# Varying a minibinder against a bacterial metal-binding protein

The starting design was an 89-residue minibinder that laid two helices against a metal-binding protein from Alphaproteobacteria. All structures and binding changes described here were computed, not measured in the lab.

Target sequence: MAKVTLTVCTTCRRIAGGEPVAEEPRPGNRLLDALQASGLPDNVTVKPVECLSACTRGCSIALSGGPARWTYVYGDMDPDQHAQDIIDGVSAYAASQDGIVPWRERPEIFRKQSIARIPPQE

Starting design: SKADRIAKVKARAARKQAQLNQEEQRLNAQMDMVDRIALAASGGKKLPKSQVLPSIQRQMSRIENKYEQLDIKFRQSAANYAAQLAAIQ

The predicted pose of the binder on its target:
Amino acid sequence: MAKVTLTVCTTCRRIAGGEPVAEEPRPGNRLLDALQASGLPDNVTVKPVECLSACTRGCSIALSGGPARWTYVYGDMDPDQHAQDIIDGVSAYAASQDGIVPWRERPEIFRKQSIARIPPQE
Amino acid sequence: SKADRIAKVKARAARKQAQLNQEEQRLNAQMDMVDRIALAASGGKKLPKSQVLPSIQRQMSRIENKYEQLDIKFRQSAANYAAQLAAIQ
């Protein structure tokens, strides 16, 4: 199976009522810890990043998987509630040859919370 | 020139990709609104689609079909770009 990278923004804050929530550890760091403690598929690598340029949609993540796959950016991830749903969505993404998962087959958080799709790079 | 033709193909593809991403953001907002209407209609209880009012189910299905067509458009846009670039090179 081709490798998949799950990139997690570690500097984003969650937004509540239009304002950043002051919390420590930052939600991306908590999400990173939760994902690393979980049973991710062997072909998925979790990678921290300081910024995905999606801070208004924090916590933000990206899924990428080589030159054949579309890259997805998602926002509004909740480190306390969404870790398993993220694992499920990444597993479906990794099983897809081009990274497009039919909308109905995505976990709910990978439906409405999508920010962008980026075409394969080659 | 060849470089000018490649640049135009890339620019056209980038504009199409931006349009499709904007369309997806509009569908996300529409589905979020329908979900809020469904939640209000059930007195704050989140119900599966099969248990919401039939008129709301129909709205959800219309948006779901638009998401399915959007996936086709994303794939077509990528295929068109690749074909146009190959024809130059």

The binder's first helix ran along the target from Lys112 to Pro119, hydrogen bonding to the backbone in and beside a strand. Its second helix covered target Trp70, Ile100 and Trp103 and paired with nearby charges. Each variant was compared with the template, meaning the best design up to that point.

## 1. Lys46Arg

Lys46, in a binder loop, formed a salt bridge with target Glu108. Introducing Lys46Arg was predicted to weaken binding, so lysine stayed. The variant could not be placed reliably on the target. Arginine keeps the positive charge, which suggests that side-chain shape mattered too.

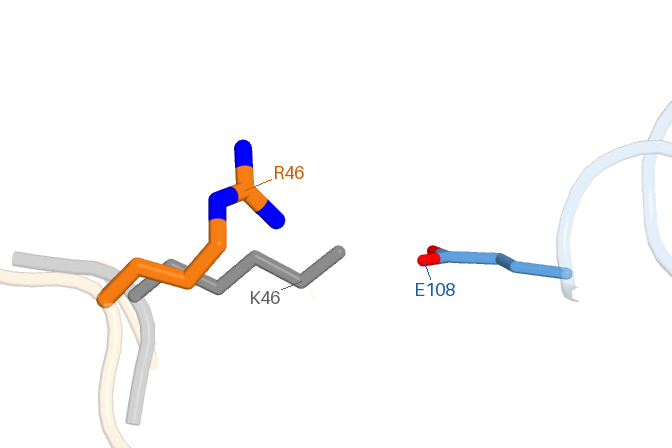
Binder Lys46Arg beside target Glu108, with the old side chain in gray, the new one in orange and the target residue in blue. The close-ups each come from a single predicted structure, whose polar contacts are dashed; only those that persist from model to model count as bonds in the text.

## 2. Gln25Tyr

Gln25, on the binder's first helix, hydrogen bonded to the backbone of target Ser114 and Ile115 and rested against Ile115. The computed verdict on Gln25Tyr was an impaired binder, and the template stood. No dependable arrangement emerged, but a rigid ring probably could not reproduce the bonds of glutamine's flexible amide.

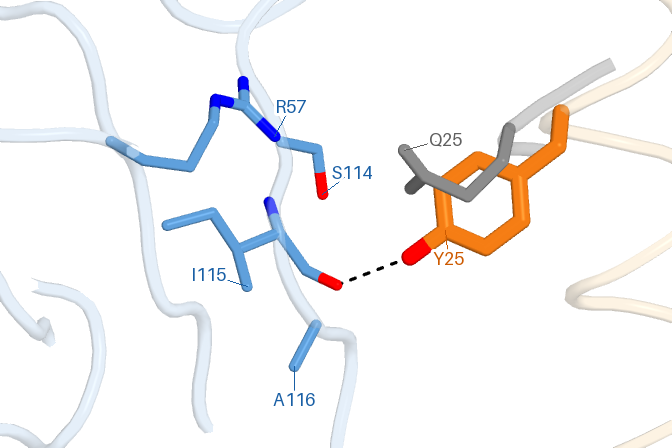
Binder Gln25Tyr with target Arg57, Ser114, Ile115 and Ala116.

## 3. Arg75Tyr

On the binder's second helix, Arg75 made a salt bridge with target Asp98 and leaned on target Ile100. The expected effect of Arg75Tyr was weaker binding, so it was dropped. The new contacts were uncertain, though losing the positive charge opposite Asp98 is a plausible cause.

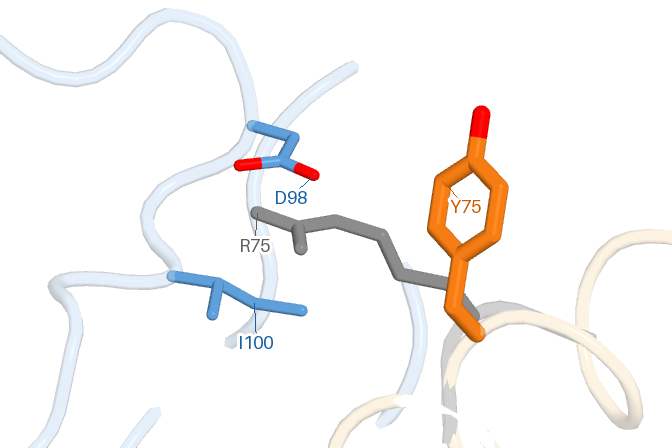
Binder Arg75Tyr, laid onto the earlier design's pose, with target Asp98 and Ile100.

## 4. Asn28His

Asn28, on the binder's first helix, lay against target Lys112 and hydrogen bonded to its backbone, as well as to the backbone and side chain of target Ser114. After Asn28His, the binder was predicted to hold on more tightly, and this variant became the template.

His28 kept the packing and the Ser114 bonds, but reached the backbone of target Arg111 in place of Lys112. The imidazole ring may have spanned this loop better while still donating and accepting hydrogen bonds. The gain came even though binder Glu24 lost its links to target Arg106 and Ser114.

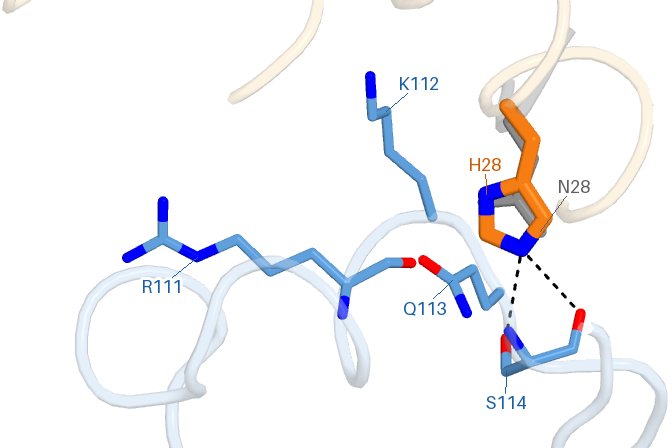
Binder Asn28His with target Arg111, Lys112, Gln113 and Ser114.

## 5. His28Leu

His28Leu replaced the ring that bonded to target Arg111 and Ser114 with a nonpolar side chain. In the prediction, this binder underperformed the template, so histidine remained.

Leu28 still touched target Lys112 but made no hydrogen bonds, the likely reason for the decline. Binder Gln25 also lost its packing against target Ile115, and binder Met31 and Asp32 lost contact with Lys112.

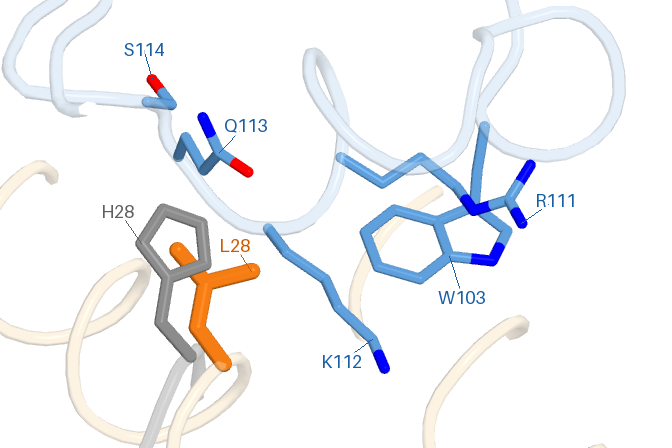
Binder His28Leu with target Trp103, Arg111, Lys112, Gln113 and Ser114.

## 6. Asp71Met

Asp71, on the binder's second helix, touched target Ile100 and formed salt bridges with target Arg106 and Arg117. Asp71Met badly hurt modelled binding and was discarded. The variant had no trustworthy placement, but an uncharged methionine presumably deprived those arginines of a negative partner.

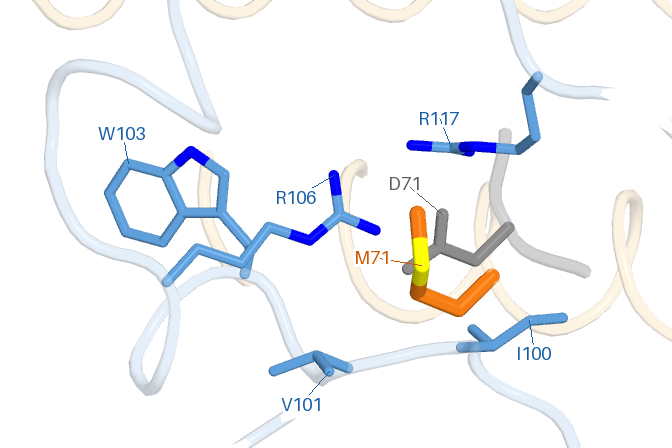
Binder Asp71Met with target Ile100, Val101, Trp103, Arg106 and Arg117.

## 7. Asp71Glu

Asp71Glu kept the charge facing target Arg106 and Arg117 and lengthened the side chain by one carbon. With this mutation, binding was predicted to weaken greatly, and aspartate stayed. The geometry of the complex was unresolved. The result suggests that the carboxylate had to sit at aspartate's shorter reach.

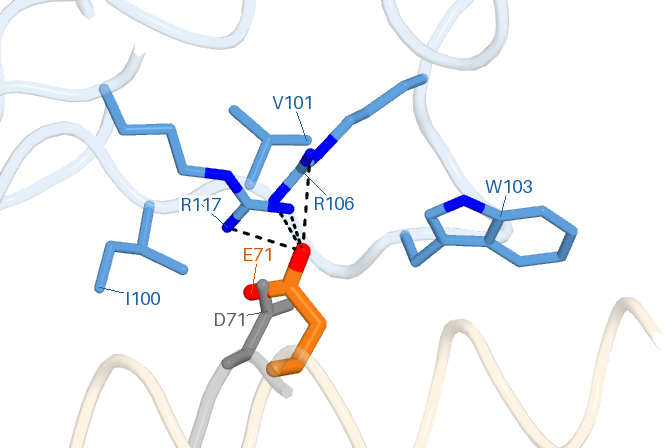
Binder Asp71Glu with target Ile100, Val101, Trp103, Arg106 and Arg117.

## 8. Gln25Asp

Gln25Asp put a short acid in place of the amide that bonded to the backbone of target Ser114 and Ile115. The computed verdict was a severely impaired binder, which was set aside. Its contacts could not be read with confidence. Aspartate has less reach and cannot donate a hydrogen bond to a backbone carbonyl, and either could account for the loss.

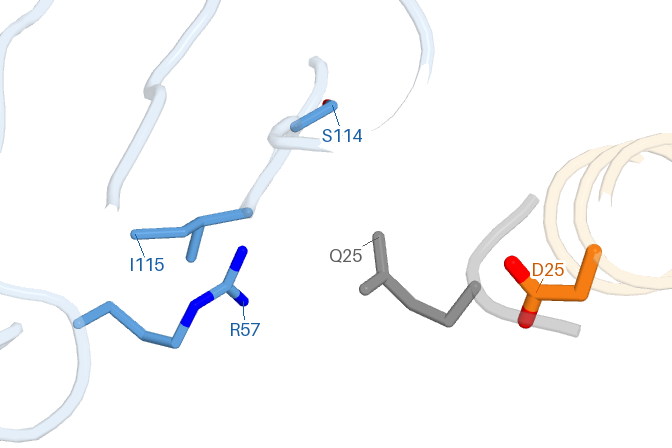
Binder Gln25Asp with target Arg57, Ser114 and Ile115.

## 9. His28Tyr

His28Tyr enlarged the ring that sat against target Lys112 and bonded to target Arg111 and Ser114. The expected effect was much weaker binding, leaving the template unchanged. No reliable complex was obtained. Tyrosine may have been too long to place its hydroxyl where histidine's nitrogens had met the loop.

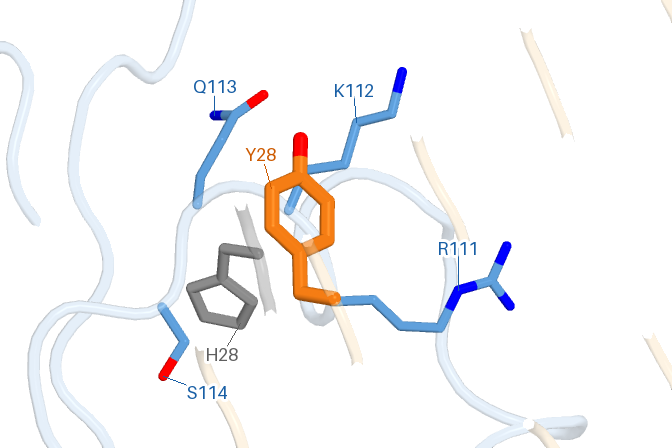
Binder His28Tyr with target Arg111, Lys112, Gln113 and Ser114.

## 10. Tyr67Leu

Tyr67, on the binder's second helix, rested against target Trp103. After Tyr67Leu, the binder was predicted to hold on far more loosely than the template, so tyrosine was kept. How the variant would sit remained unclear, but a smaller, branched side chain probably covered the flat tryptophan less well.

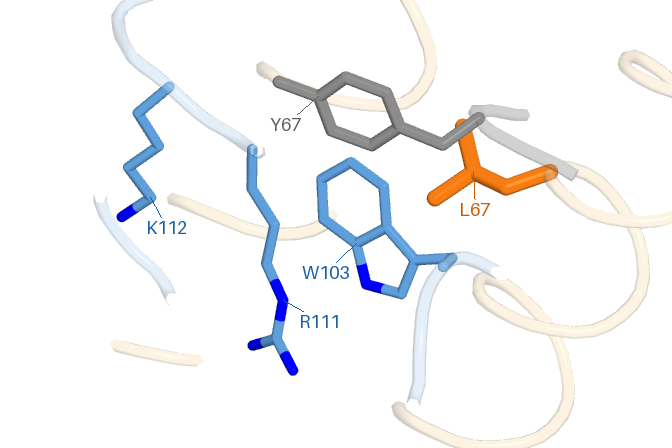
Binder Tyr67Leu with target Trp103, Arg111 and Lys112.

## 11. Gln25Phe

Gln25Phe exchanged the amide bonded to target Ser114 and Ile115 for a nonpolar ring. This binder fell far short of the template in predicted binding and was not kept. It too lacked a credible placement. Together with the tyrosine and aspartate variants, it pointed to a need for glutamine's combination of length and hydrogen bonding.

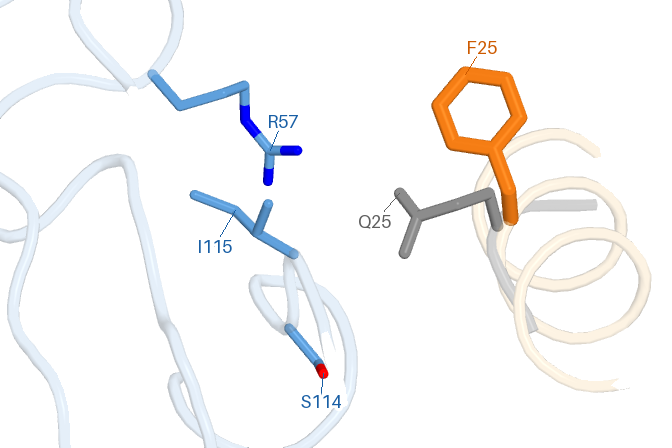
Binder Gln25Phe with target Arg57, Ser114 and Ile115.

## 12. Ala78Tyr

Ala78, on the binder's second helix, touched target Trp70. Ala78Tyr helped modelled binding and joined His28 in the template.

Tyr78 kept the Trp70 contact and extended to target Pro119 and Pro120. Aromatic rings pack well against proline, so the added coverage probably explains the gain. Elsewhere, binder Met31 and Asp32 lost their contacts with target Lys112.

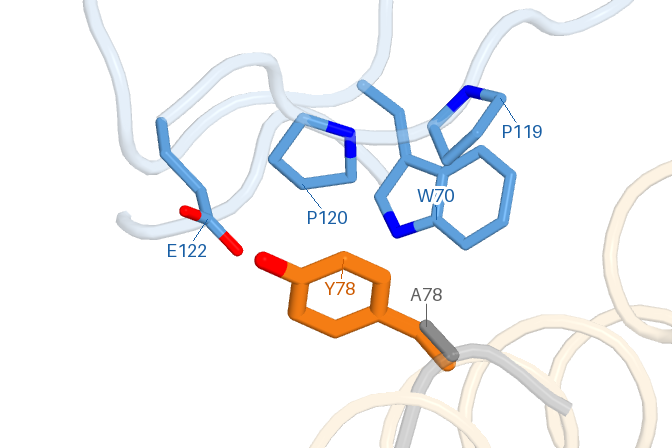
Binder Ala78Tyr with target Trp70, Pro119, Pro120 and Glu122.

## 13. Gln17Phe

Gln17, on the binder's first helix, lay against target Trp70 and Pro119. Introducing Gln17Phe was predicted to improve binding, and it was carried forward with His28 and Tyr78.

Phe17 touched the same residues, whose nonpolar rings likely suited a phenyl group better than an amide. Binder Met31 and Asp32 regained their contacts with target Lys112. Meanwhile, binder Asp71 lost its salt bridge to target Arg106, and binder Arg75 lost a hydrogen bond to the backbone of target Ile100.

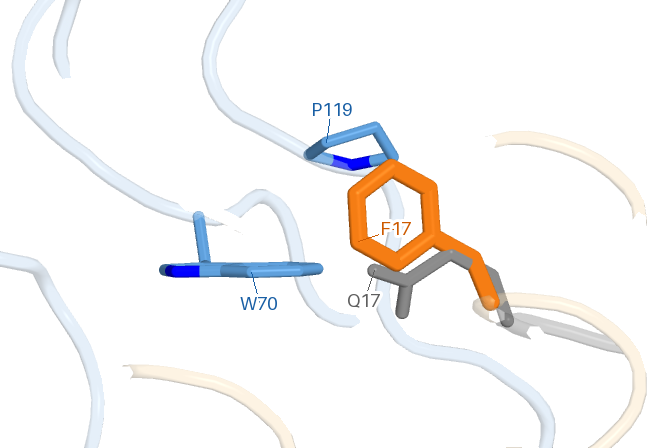
Binder Gln17Phe with target Trp70 and Pro119.

## 14. Ala82Lys

Ala82, late in the binder's second helix, had no consistent contact with the target. The computed verdict on Ala82Lys was a roughly equivalent binder, so the template kept alanine. Lys82 only grazed target Glu122, apparently too little for the opposite charges to matter.

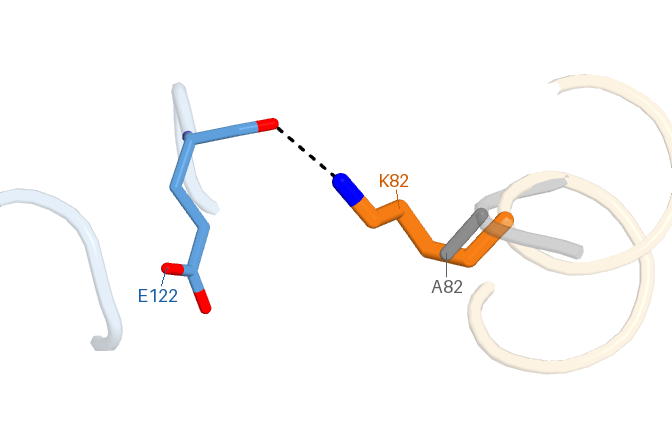
Binder Ala82Lys with target Glu122.

## 15. Asp71Gln

In the template, binder Asp71 now touched target Ile100 and formed a salt bridge with target Arg117. The expected effect of Asp71Gln was much weaker binding, and it was rejected.

Gln71 hydrogen bonded to target Arg106 and Arg117, but the salt bridge and Ile100 packing were gone. Binder Asn21 lost its packing against target Ala116, and binder Asp35 came near the like-charged target Glu108. New bonds from binder Glu68 and Arg75 to the target backbone evidently did not compensate. As with methionine and glutamate, the likely problem was that this site needed both a negative charge and a short side chain.

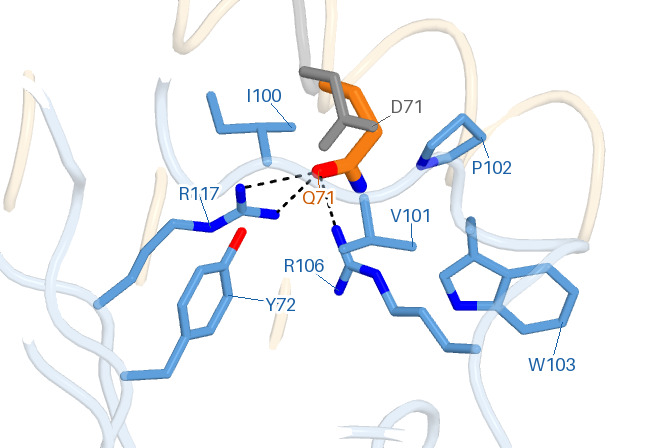
Binder Asp71Gln with target residues including Ile100, Trp103, Arg106 and Arg117.

## 16. Arg75Ser

Arg75Ser shortened and neutralized the side chain that paired with target Asp98 and lay on target Ile100. Afterward, the binder was predicted to hold on more loosely than the template, so arginine stayed.

Ser75 merely brushed Ile100. Binder Met31 and Asp71 lost packing against target Trp103 and Ile100, respectively, although Asp71 regained its bridge to target Arg106 and binder Glu68 settled against target Arg104. Serine and tyrosine both lack the charge to pair with Asp98, a plausible shared cause.

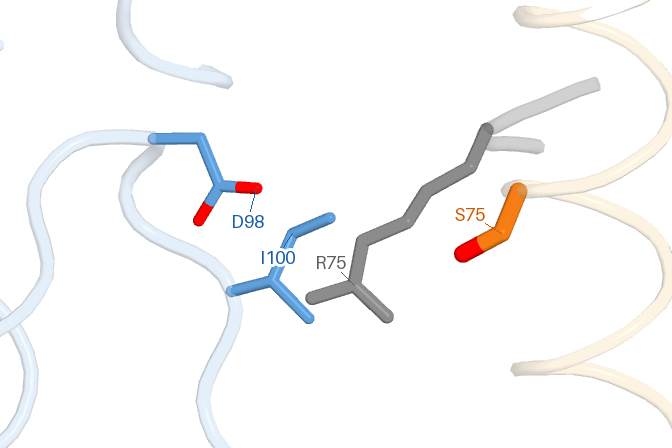
Binder Arg75Ser with target Asp98 and Ile100.

## The best design

The best design carried Gln17Phe, Asn28His and Ala78Tyr, and its predicted binding ranked far above that of the start. Its interface was modelled with confidence. There, binder Glu24 again contacted target Arg106 and Ser114, while binder His28 kept its Ser114 bonds but not the one to target Arg111.

Final sequence: SKADRIAKVKARAARKFAQLNQEEQRLHAQMDMVDRIALAASGGKKLPKSQVLPSIQRQMSRIENKYEQLDIKFRQSYANYAAQLAAIQ

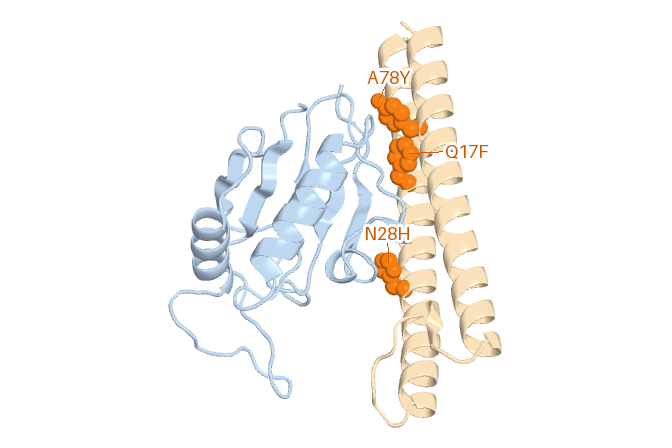
The final complex, with the target in pale blue, the binder in pale orange and the side chains changed by Gln17Phe, Asn28His and Ala78Tyr as orange spheres.

## What this target wants from a binder

The predictions favor aromatic side chains over the target's nonpolar rings: phenylalanine at binder position 17 and tyrosine at 78 on the patch formed by target Trp70, Pro119 and Pro120, and tyrosine at 67 against target Trp103. Along the target backbone around Ser114 and Ile115, they favor well-sized hydrogen bonding groups, namely binder Gln25 and His28. They also favor specific charge pairs, with binder Asp71 facing target Arg117, binder Arg75 facing target Asp98 and binder Lys46 facing target Glu108.

On the binder, the predictions argue against aromatic rings or aspartate at 25, leucine or tyrosine at 28, leucine at 67, and removing the charge at 71 or 75. Lysine at the peripheral position 82 offered no clear benefit. Even swaps that preserve charge deserve caution, since Lys46Arg lowered predicted binding and Asp71Glu lowered it greatly.